A proline in a surface loop of Escherichia coli L-rhamnose mutarotase is the landmark of this site, which also takes in neighbouring loops, short stretches of strand and a spot on a helix. The binder is an antibody Fv. All structures and outcomes here are computed predictions, plausible but untested by experiment.

Target sequence: MIRKAFVMQVNPDAHEEYQRRHNPIWPELEAVLKSHGAHNYAIYLDKARNLLFAMVEIESEERWNAVASTDVCQRWWKYMTDVMPANPDNSPVSSELQEVFYLP

Starting design: VH: EVQLVESGGGLVQPGRSLRLSCTASGFTVDMFMMDWVRQAPGKGLEWVAEIKPELFLGHTEYAESVKGRFTISRDDSKSIVYLQMNSLRTEDTALYYCTRGFKLHLPGYSLYGMDVWGKGTTVTVSS VL: DIQMTQSPSSVSASVGDRVTITCRASQSINIALNWYQQKPGKAPKLLIYKASKLNSGVPSRFSGSGSGTDFTLTISSLQPEDFASYFCQQGYDYPYTFGGGTKVEME

Modelled complex:
Amino acid sequence: MIRKAFVMQVNPDAHEEYQRRHNPIWPELEAVLKSHGAHNYAIYLDKARNLLFAMVEIESEERWNAVASTDVCQRWWKYMTDVMPANPDNSPVSSELQEVFYLP
Amino acid sequence: EVQLVESGGGLVQPGRSLRLSCTASGFTVDMFMMDWVRQAPGKGLEWVAEIKPELFLGHTEYAESVKGRFTISRDDSKSIVYLQMNSLRTEDTALYYCTRGFKLHLPGYSLYGMDVWGKGTTVTVSS
Amino acid sequence: DIQMTQSPSSVSASVGDRVTITCRASQSINIALNWYQQKPGKAPKLLIYKASKLNSGVPSRFSGSGSGTDFTLTISSLQPEDFASYFCQQGYDYPYTFGGGTKVEME
């Protein structure tokens, strides 16, 4: 398993809507994430700074990267653009974090 | 609507200083890298400076031609980016654009570009 | 520094013509290449990113191709609103650099 961590942002007025959209995520998106080897995917909100801290375990970089090419992921990204900053391909603006400690 | 508006340009003599401002609206600047790009009259585009979000300690990068003379800074709470230009030279004469950056993560490298541009503010350095 | 050599510097064309603009990097930049359109008196705007992906709202008559060092922007059938200058930009490494531009003018 490879562990990924990254930081994103939610719009200041969209905290509750962001949470509502993820509880639950679309069943088709859940299926695509799981079928591409994603596990233990969690997102935490720092309300004061509007930051989202995400962690996920993945089986391979190749399969994880392939999620972006799926129709459901592209539809999900487009759907999320009104509640968070996005790049030209509608992916969330994000920065990867370095793992400095892990206790299994 | 997403918008960047520059101000602070003008006519100055060589050796003098100017401070440019860029006001962002329609989006939250906090996670975006922000850049300045300039265009001399009738010429192409030259990247000048970049600043990372305050969250990531606001690290900066500069073109060699301006390093040591120009300072990019940001105040994310006000959605403003600044370019302090000291020791101005005639070759600094240009239209200065504020830009919003995007960074795409690819296997083994990243791609950087500018997806929002302001209208620009003109700086003329002439004796 | 990665130098971007763009050609031609200008082209005279008529509405309906196919226009091809090339950009060459001094070293491999993989697909880290963007194209911008700049109309007279206006700011540049992002046209194509990642060598071949159209930005939102860009008509399908625009296309981009290439990887490594050689890149092409094609306008399949020139329209009146396409008379402008076009710039490539490498986004691979600092300092980010632009091609010298190509001015597409009415014949």
């Amino acid at each position: 398993m490879i562990r990924k961590a990254f930081v994103m942002q939610v719009n200041p007025d969209a905290h509750e809507e962001y949470q509502r959209r993820h509880n639950p995520i679309w069943p088709e998106l859940e299926a695509v994430l799981k079928s591409h080897g994603a596990h233990n995917y969690a997102i935490y909100l720092d309300k004061a700074r509007n930051l989202l801290f995400a962690m996920v375990e993945i089986e391979s970089e190749e399969r994880w990267n392939a999620v972006a090419s799926t129709d459901v992921c592209q539809r999900w990204w487009k759907y999320m653009t009104d509640v968070m900053p996005a790049n030209p391909d509608n992916s969330p603006v994000s920065s990867e974090l370095q793992e400095v400690f892990y206790l299994p | 609507e997403v918008q960047l508006v520059e101000s602070g340009g003008g006519l100055v003599q060589p050796g003098r200083s100017l401070r440019l401002s860029c006001t962002a609206s329609g989006f939250t600047v906090d996670m975006f890298m922000m850049d300045w790009v300039r265009q001399a009259p009738g010429k192409g585009l030259e990247w000048v400076a970049e600043i990372k979000p305050e969250l990531f300690l606001g690290h900066t990068e500069y073109a060699e031609s301006v390093k040591g003379r120009f300072t990019i800074s940001r105040d994310d709470s006000k959605s403003i980016v600044y370019l302090q230009m000291n020791s101005l030279r005639t070759e600094d004469t240009a239209l200065y654009y504020c830009t919003r950056g995007f960074k795409l993560h690819l296997p083994g490298y990243s791609l950087y570009g500018m997806d929002v541009w302001g209208k620009g503010t003109t700086v003329t350095v002439s004796s | 520094d990665i130098q971007m050599t763009q050609s031609p510097s200008s082209v005279s064309a008529s509405v309906g013509d196919r226009v091809t603009i090339t950009c060459r990097a001094s070293q491999s930049i993989n697909i880290a290449l963007n194209w911008y359109q700049q109309k007279p008196g206006k700011a540049p705007k992002l046209l194509i990113y990642k060598a071949s992906k159209l930005n939102s709202g860009v008509p399908s008559r625009f296309s981009g191709s290439g990887s490594g060092t050689d890149f092409t922007l094609t306008i399949s059938s020139l329209q009146p609103e396409d008379f402008a200058s076009y710039f490539c930009q490498q986004g691979y490494d600092y300092p980010y650099t632009f091609g010298g531009g190509t001015k597409v003018e009415m014949e």

Numbering is sequential along each chain. Binder residues are marked heavy or light, and all others belong to the target. At the start, that proline, Pro88, lies against heavy Phe102, heavy Asp115, light Leu46 and light Tyr49, while CDR-H1 reaches Gln9, Pro85 and Val93. Each candidate is compared with the baseline, the best design so far.

What does heavy T28I/F32Y/E54Q/F56E do? It is predicted to improve binding and becomes the baseline. In CDR-H1, heavy Ile28 rests against Gln9 and Pro12, which threonine only grazes, and heavy Tyr32 keeps an aromatic ring on Pro85 and Val93. In CDR-H2, heavy Glu56 adds a hydrogen bond to Ser95, while heavy position 54 has no stable contact either way. Fuller packing and the new bond may both help, but no substitution can be credited individually.

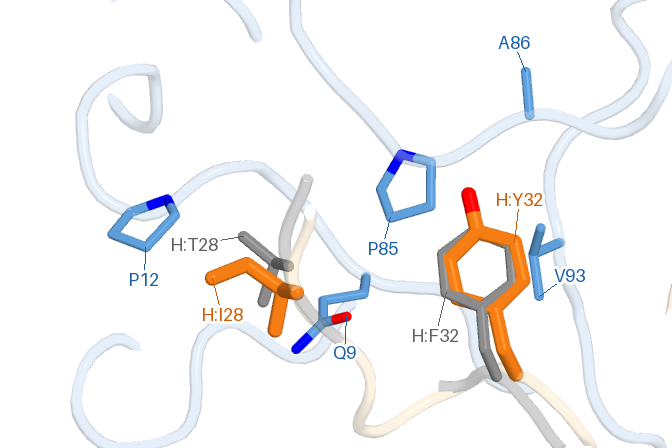
Heavy T28I/F32Y near Gln9, Pro12, Pro85 and Val93, with old side chains gray, new ones orange and target residues blue. These views use one predicted model apiece and draw its polar contacts as dashes; only those that persist from model to model count as bonds in the text.

How does heavy P53N fare? This CDR-H2 substitution is predicted to improve binding and is carried forward. Proline has no lasting contact, whereas asparagine brushes Gln9 and Val93. Heavy Gln54 now leans on Gln9, though heavy Glu56 loses its packing against Ser95. Removing the rigid proline may let the loop settle differently.

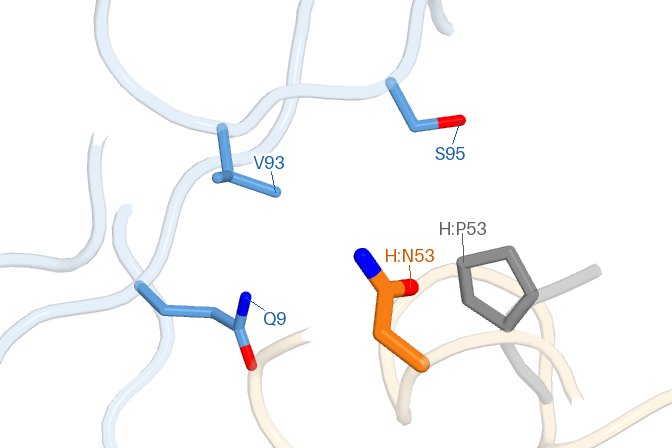
Heavy P53N with Gln9, Val93 and Ser95.

What follows from heavy P107T, in CDR-H3? Predicted binding is about the same, so the baseline stays. The threonine forms a hydrogen bond with Asn65, which proline hardly reaches, and heavy His105 gains packing against Ser94. A peripheral hydrogen bond may do little more than replace one to water.

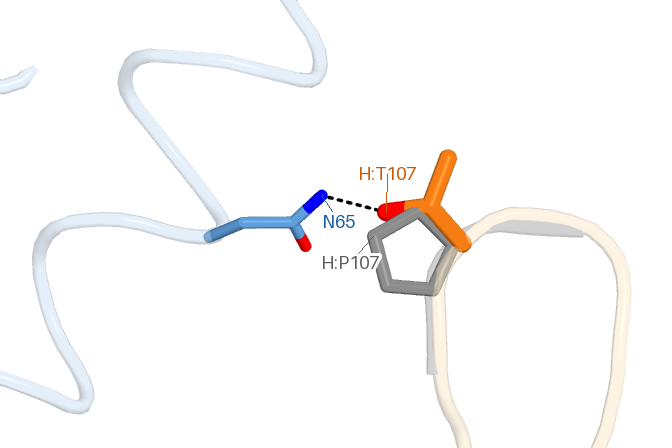
Heavy P107T beside Asn65.

And heavy K103Y, in the same loop? It leaves predicted binding essentially unchanged and is not kept. The backbone hydrogen bond from heavy Lys103 to Asn87 fades to a glancing touch. Elsewhere, gains and losses appear to cancel: light Tyr49 bonds to the Asp89 backbone, for example, while heavy His105 loses a bond to Ser94.

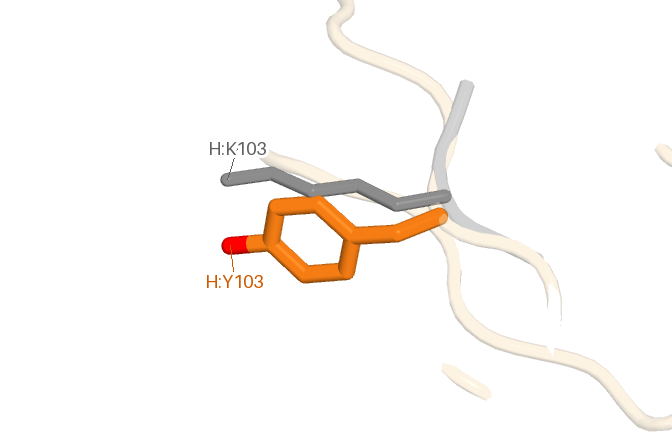
Heavy K103Y, with no target residue near enough to draw.

What happens with heavy D30N/H105K/M114I plus light I31T? This candidate is predicted to impair binding and is set aside. Heavy Lys105 lacks histidine's hydrogen bonds to Ser94, heavy position 30 still skims Gln9, and the other two positions remain out of contact. The binder shifts, and although CDR-H1 finds some new packing, it loses hydrogen bonds to Gln9 and Ala86. These losses could explain the decline, but the responsible substitution is unclear.

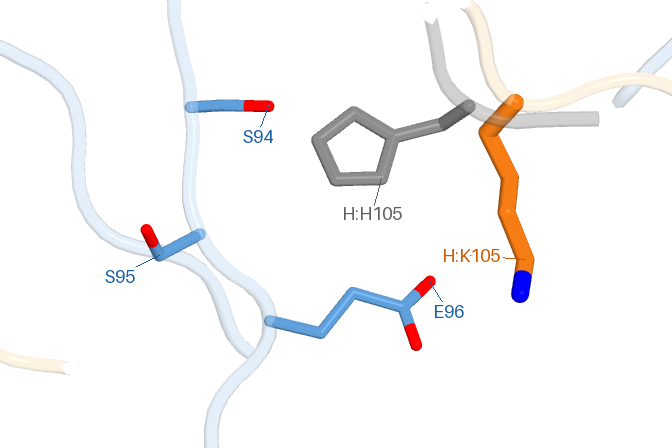
Heavy H105K with Ser94, Ser95 and Glu96.

What is the effect of heavy D115G? Predicted binding holds level, and the baseline stands. Glycine gives up the aspartate's contact with Pro88, while further along CDR-H3, heavy Leu104 meets Asp89 and heavy Pro107 meets Asn65. The lost contact may be minor or compensated.

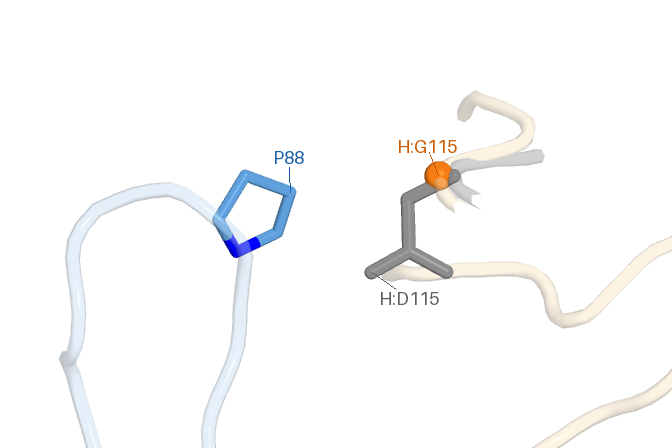
Heavy D115G beside Pro88.

How does light Y96L, in CDR-L3, compare? It is predicted to improve binding and joins the baseline. Neither tyrosine nor leucine touches the target consistently, so the contacts do not explain the gain.

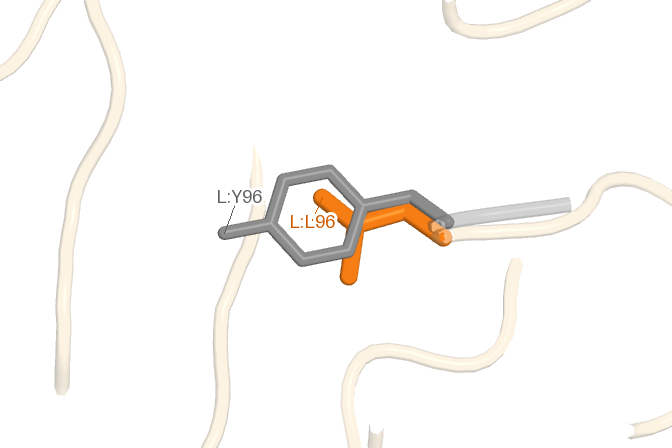
Light Y96L, with no target residue near enough to draw.

What comes of heavy L55I? No clear change in binding is predicted, and leucine stays. In the baseline, this CDR-H2 residue spans Val7, Met8, Gln9, Val93, Ser94 and Ser95. Isoleucine reaches all but Met8, suggesting that either branched hydrophobic shape suits the patch.

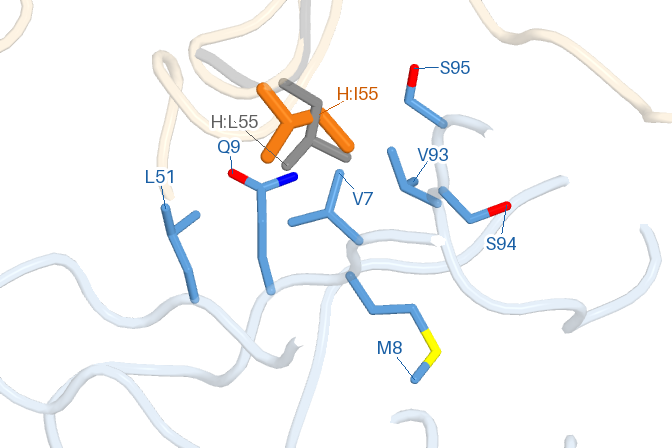
Heavy L55I among Val7, Met8, Gln9, Val93, Ser94 and Ser95.

What about heavy M31T/Y32L/L104N with light Y49K? The combination is predicted to impair binding severely and is dropped. In the baseline, heavy Met31 and heavy Tyr32 cover Pro85 and bond to Gln9 and Ala86 respectively, heavy Leu104 lies on Asn87, and light Tyr49 covers Pro88 and Asp89. The candidate cannot be placed reliably, so its contacts are unknown. Removing so much aromatic and hydrophobic surface at once is a likely cause.

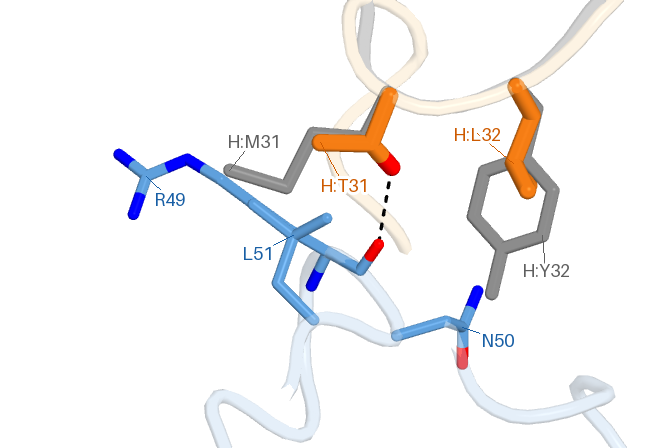
Heavy M31T/Y32L, with the old binder laid onto the new pose, near Arg49, Asn50 and Leu51.

Where does heavy M31F leave the design? Predicted binding is much the same, and methionine remains. Phenylalanine preserves the backbone bond to Gln9 and the packing on Gln9 and Pro85, and extends to Val10 and Asn11. Heavy Ile28 loses Asn11, among other exchanges, so the larger side chain may mostly redistribute contact.

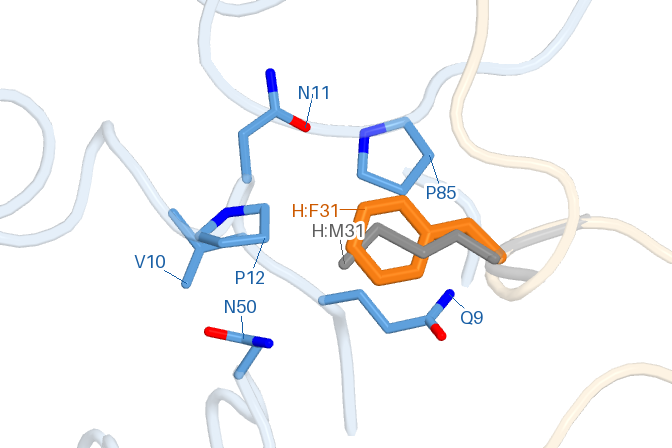
Heavy M31F with Gln9, Val10, Asn11 and Pro85.

How does CDR-H3 respond to heavy K103R/L106G/P107R/D115E? The set is predicted to impair binding slightly and is not adopted. Heavy position 103 trades its bond to Asn87 for one to the Ser94 backbone, heavy Glu115 stays on Pro88, and heavy Gly106 and heavy Arg107 find no stable partner. Packing lost elsewhere, at Met8, Asn11 and Val93, may account for the small cost.

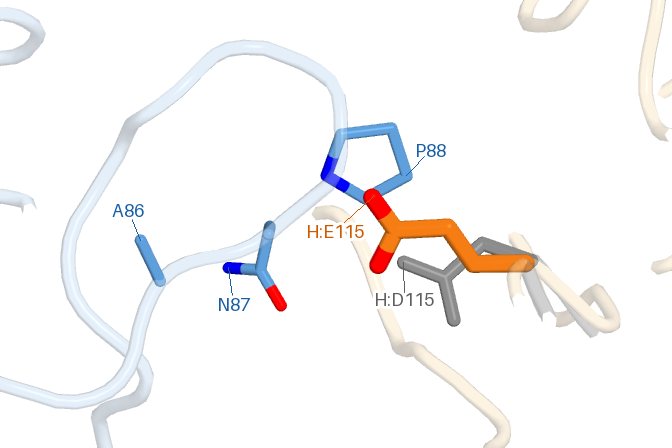
Heavy D115E with Ala86, Asn87 and Pro88.

What does heavy H105R bring? It is predicted to be roughly neutral for binding, so the baseline holds. Histidine's hydrogen bonds to Ser94 give way to packing and a salt bridge with Glu96. The long, positive arginine suits that acidic residue, but the trade seems even.

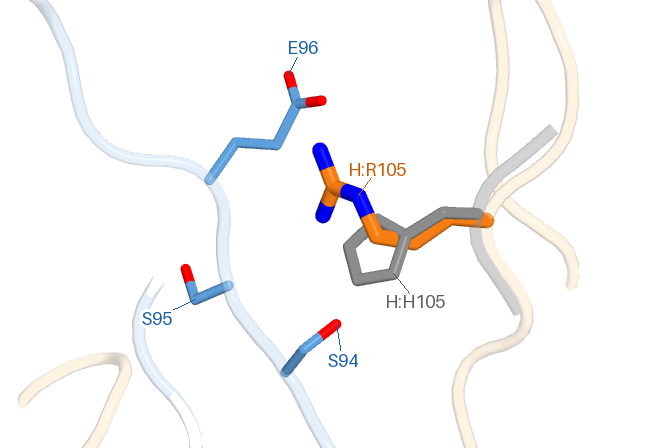
Heavy H105R with Ser94, Ser95 and Glu96.

And heavy H105K on its own? Predicted binding hardly moves, and histidine is retained. Lysine loses the Ser94 bonds and only brushes Glu96. Those bonds therefore look dispensable, and this substitution alone seems insufficient to explain the decline of the earlier combination containing it.

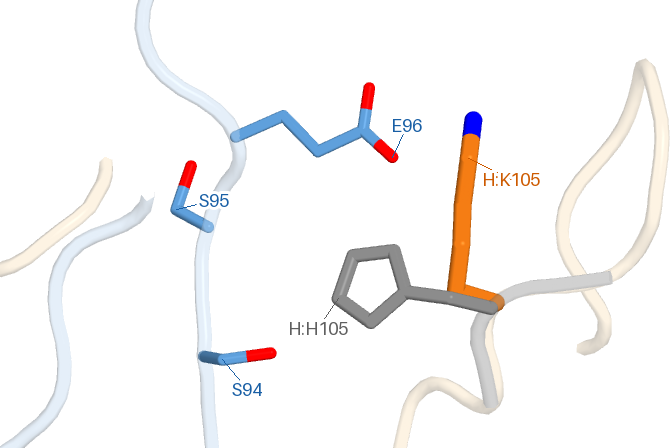
Heavy H105K near Ser94, Ser95 and Glu96.

What results from heavy Y32W? Binding is predicted to stay similar, and tyrosine is kept. Tryptophan still covers Pro85 and Val93, and lies against Ala86 instead of bonding to its backbone. Aromatic packing may matter more here than that hydrogen bond.

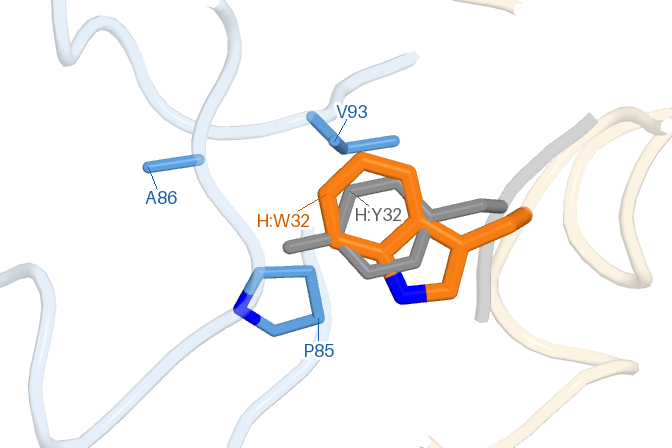
Heavy Y32W with Pro85, Ala86 and Val93.

How does heavy Y32R/K103R/P107R with light D93K perform? It is predicted to impair binding slightly, leaving the baseline in place. Heavy Arg32 keeps Val93 and the Ala86 bond but loses Pro85. Heavy Arg103 bonds to the Ser94 backbone instead of Asn87, heavy Arg107 forms a salt bridge with Glu62, and light position 93 remains out of contact. The binder shifts, and heavy Met31 loses Pro85 and its bond to Gln9, losses that may outweigh the new contacts.

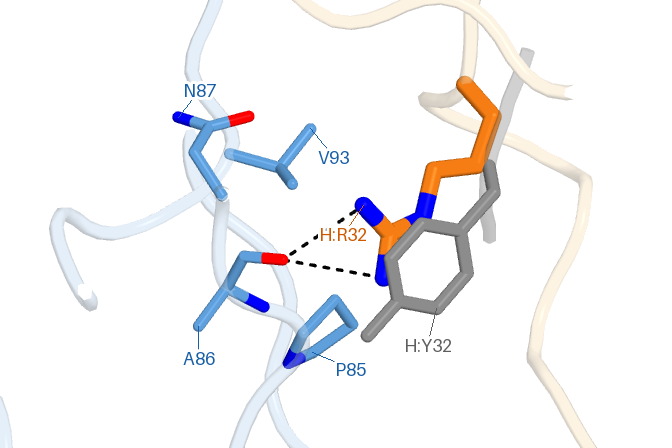
Heavy Y32R with Pro85, Ala86, Asn87 and Val93.

What does heavy P107I do? Predicted binding is about equal, and the substitution is not kept. Isoleucine sits against Asn65 more fully than proline does. As with threonine, engaging this helix residue appears to add little.

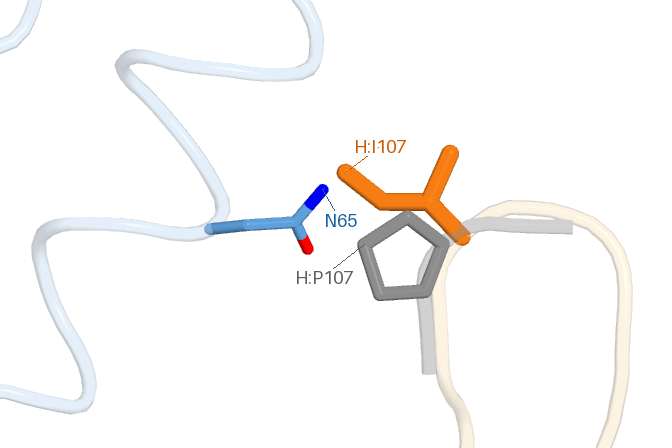
Heavy P107I beside Asn65.

The best design overall carries heavy T28I/F32Y/P53N/E54Q/F56E and light Y96L. Together they are predicted to improve binding greatly over the start, with a confidently modelled interface.

Final design: VH: EVQLVESGGGLVQPGRSLRLSCTASGFIVDMYMMDWVRQAPGKGLEWVAEIKNQLELGHTEYAESVKGRFTISRDDSKSIVYLQMNSLRTEDTALYYCTRGFKLHLPGYSLYGMDVWGKGTTVTVSS VL: DIQMTQSPSSVSASVGDRVTITCRASQSINIALNWYQQKPGKAPKLLIYKASKLNSGVPSRFSGSGSGTDFTLTISSLQPEDFASYFCQQGYDYPLTFGGGTKVEME

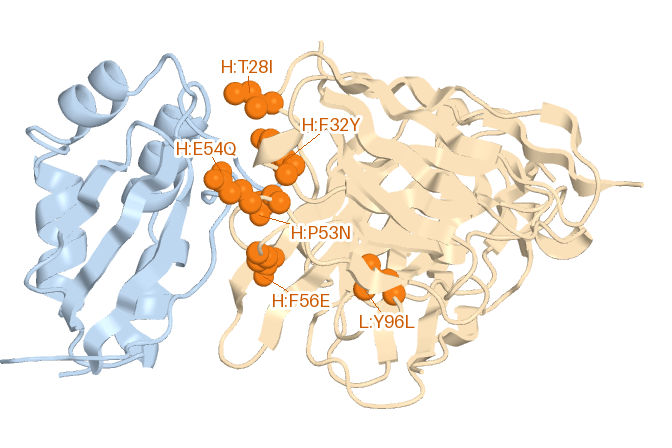
The final complex, with the target pale blue, the binder pale orange and side chains that differ from the start as orange spheres.

The predictions favor a binder that covers both Pro85 and Pro88 with largely hydrophobic side chains. At Pro85, that means methionine or phenylalanine at heavy 31, with its backbone bonded to Gln9, and an aromatic ring at heavy 32. Around Asn87 and Pro88, the best design uses heavy Phe102, heavy Leu104, light Leu46 and light Tyr49. Leucine or isoleucine at heavy 55 spans the patch between Val7 and Ser95. Heavy Asn53 and light Leu96 are each favored despite little direct contact, while heavy Ile28 and heavy Glu56 are supported only as part of a group.

Heavy positions 103, 105, 107 and 115 tolerate the single substitutions tried, but new hydrogen bonds or salt bridges there bring no predicted gain. The predictions argue against combinations that pull CDR-H1 from its hold on Gln9 and Pro85, and most strongly against replacing several of the main packing residues at once with smaller or more polar ones.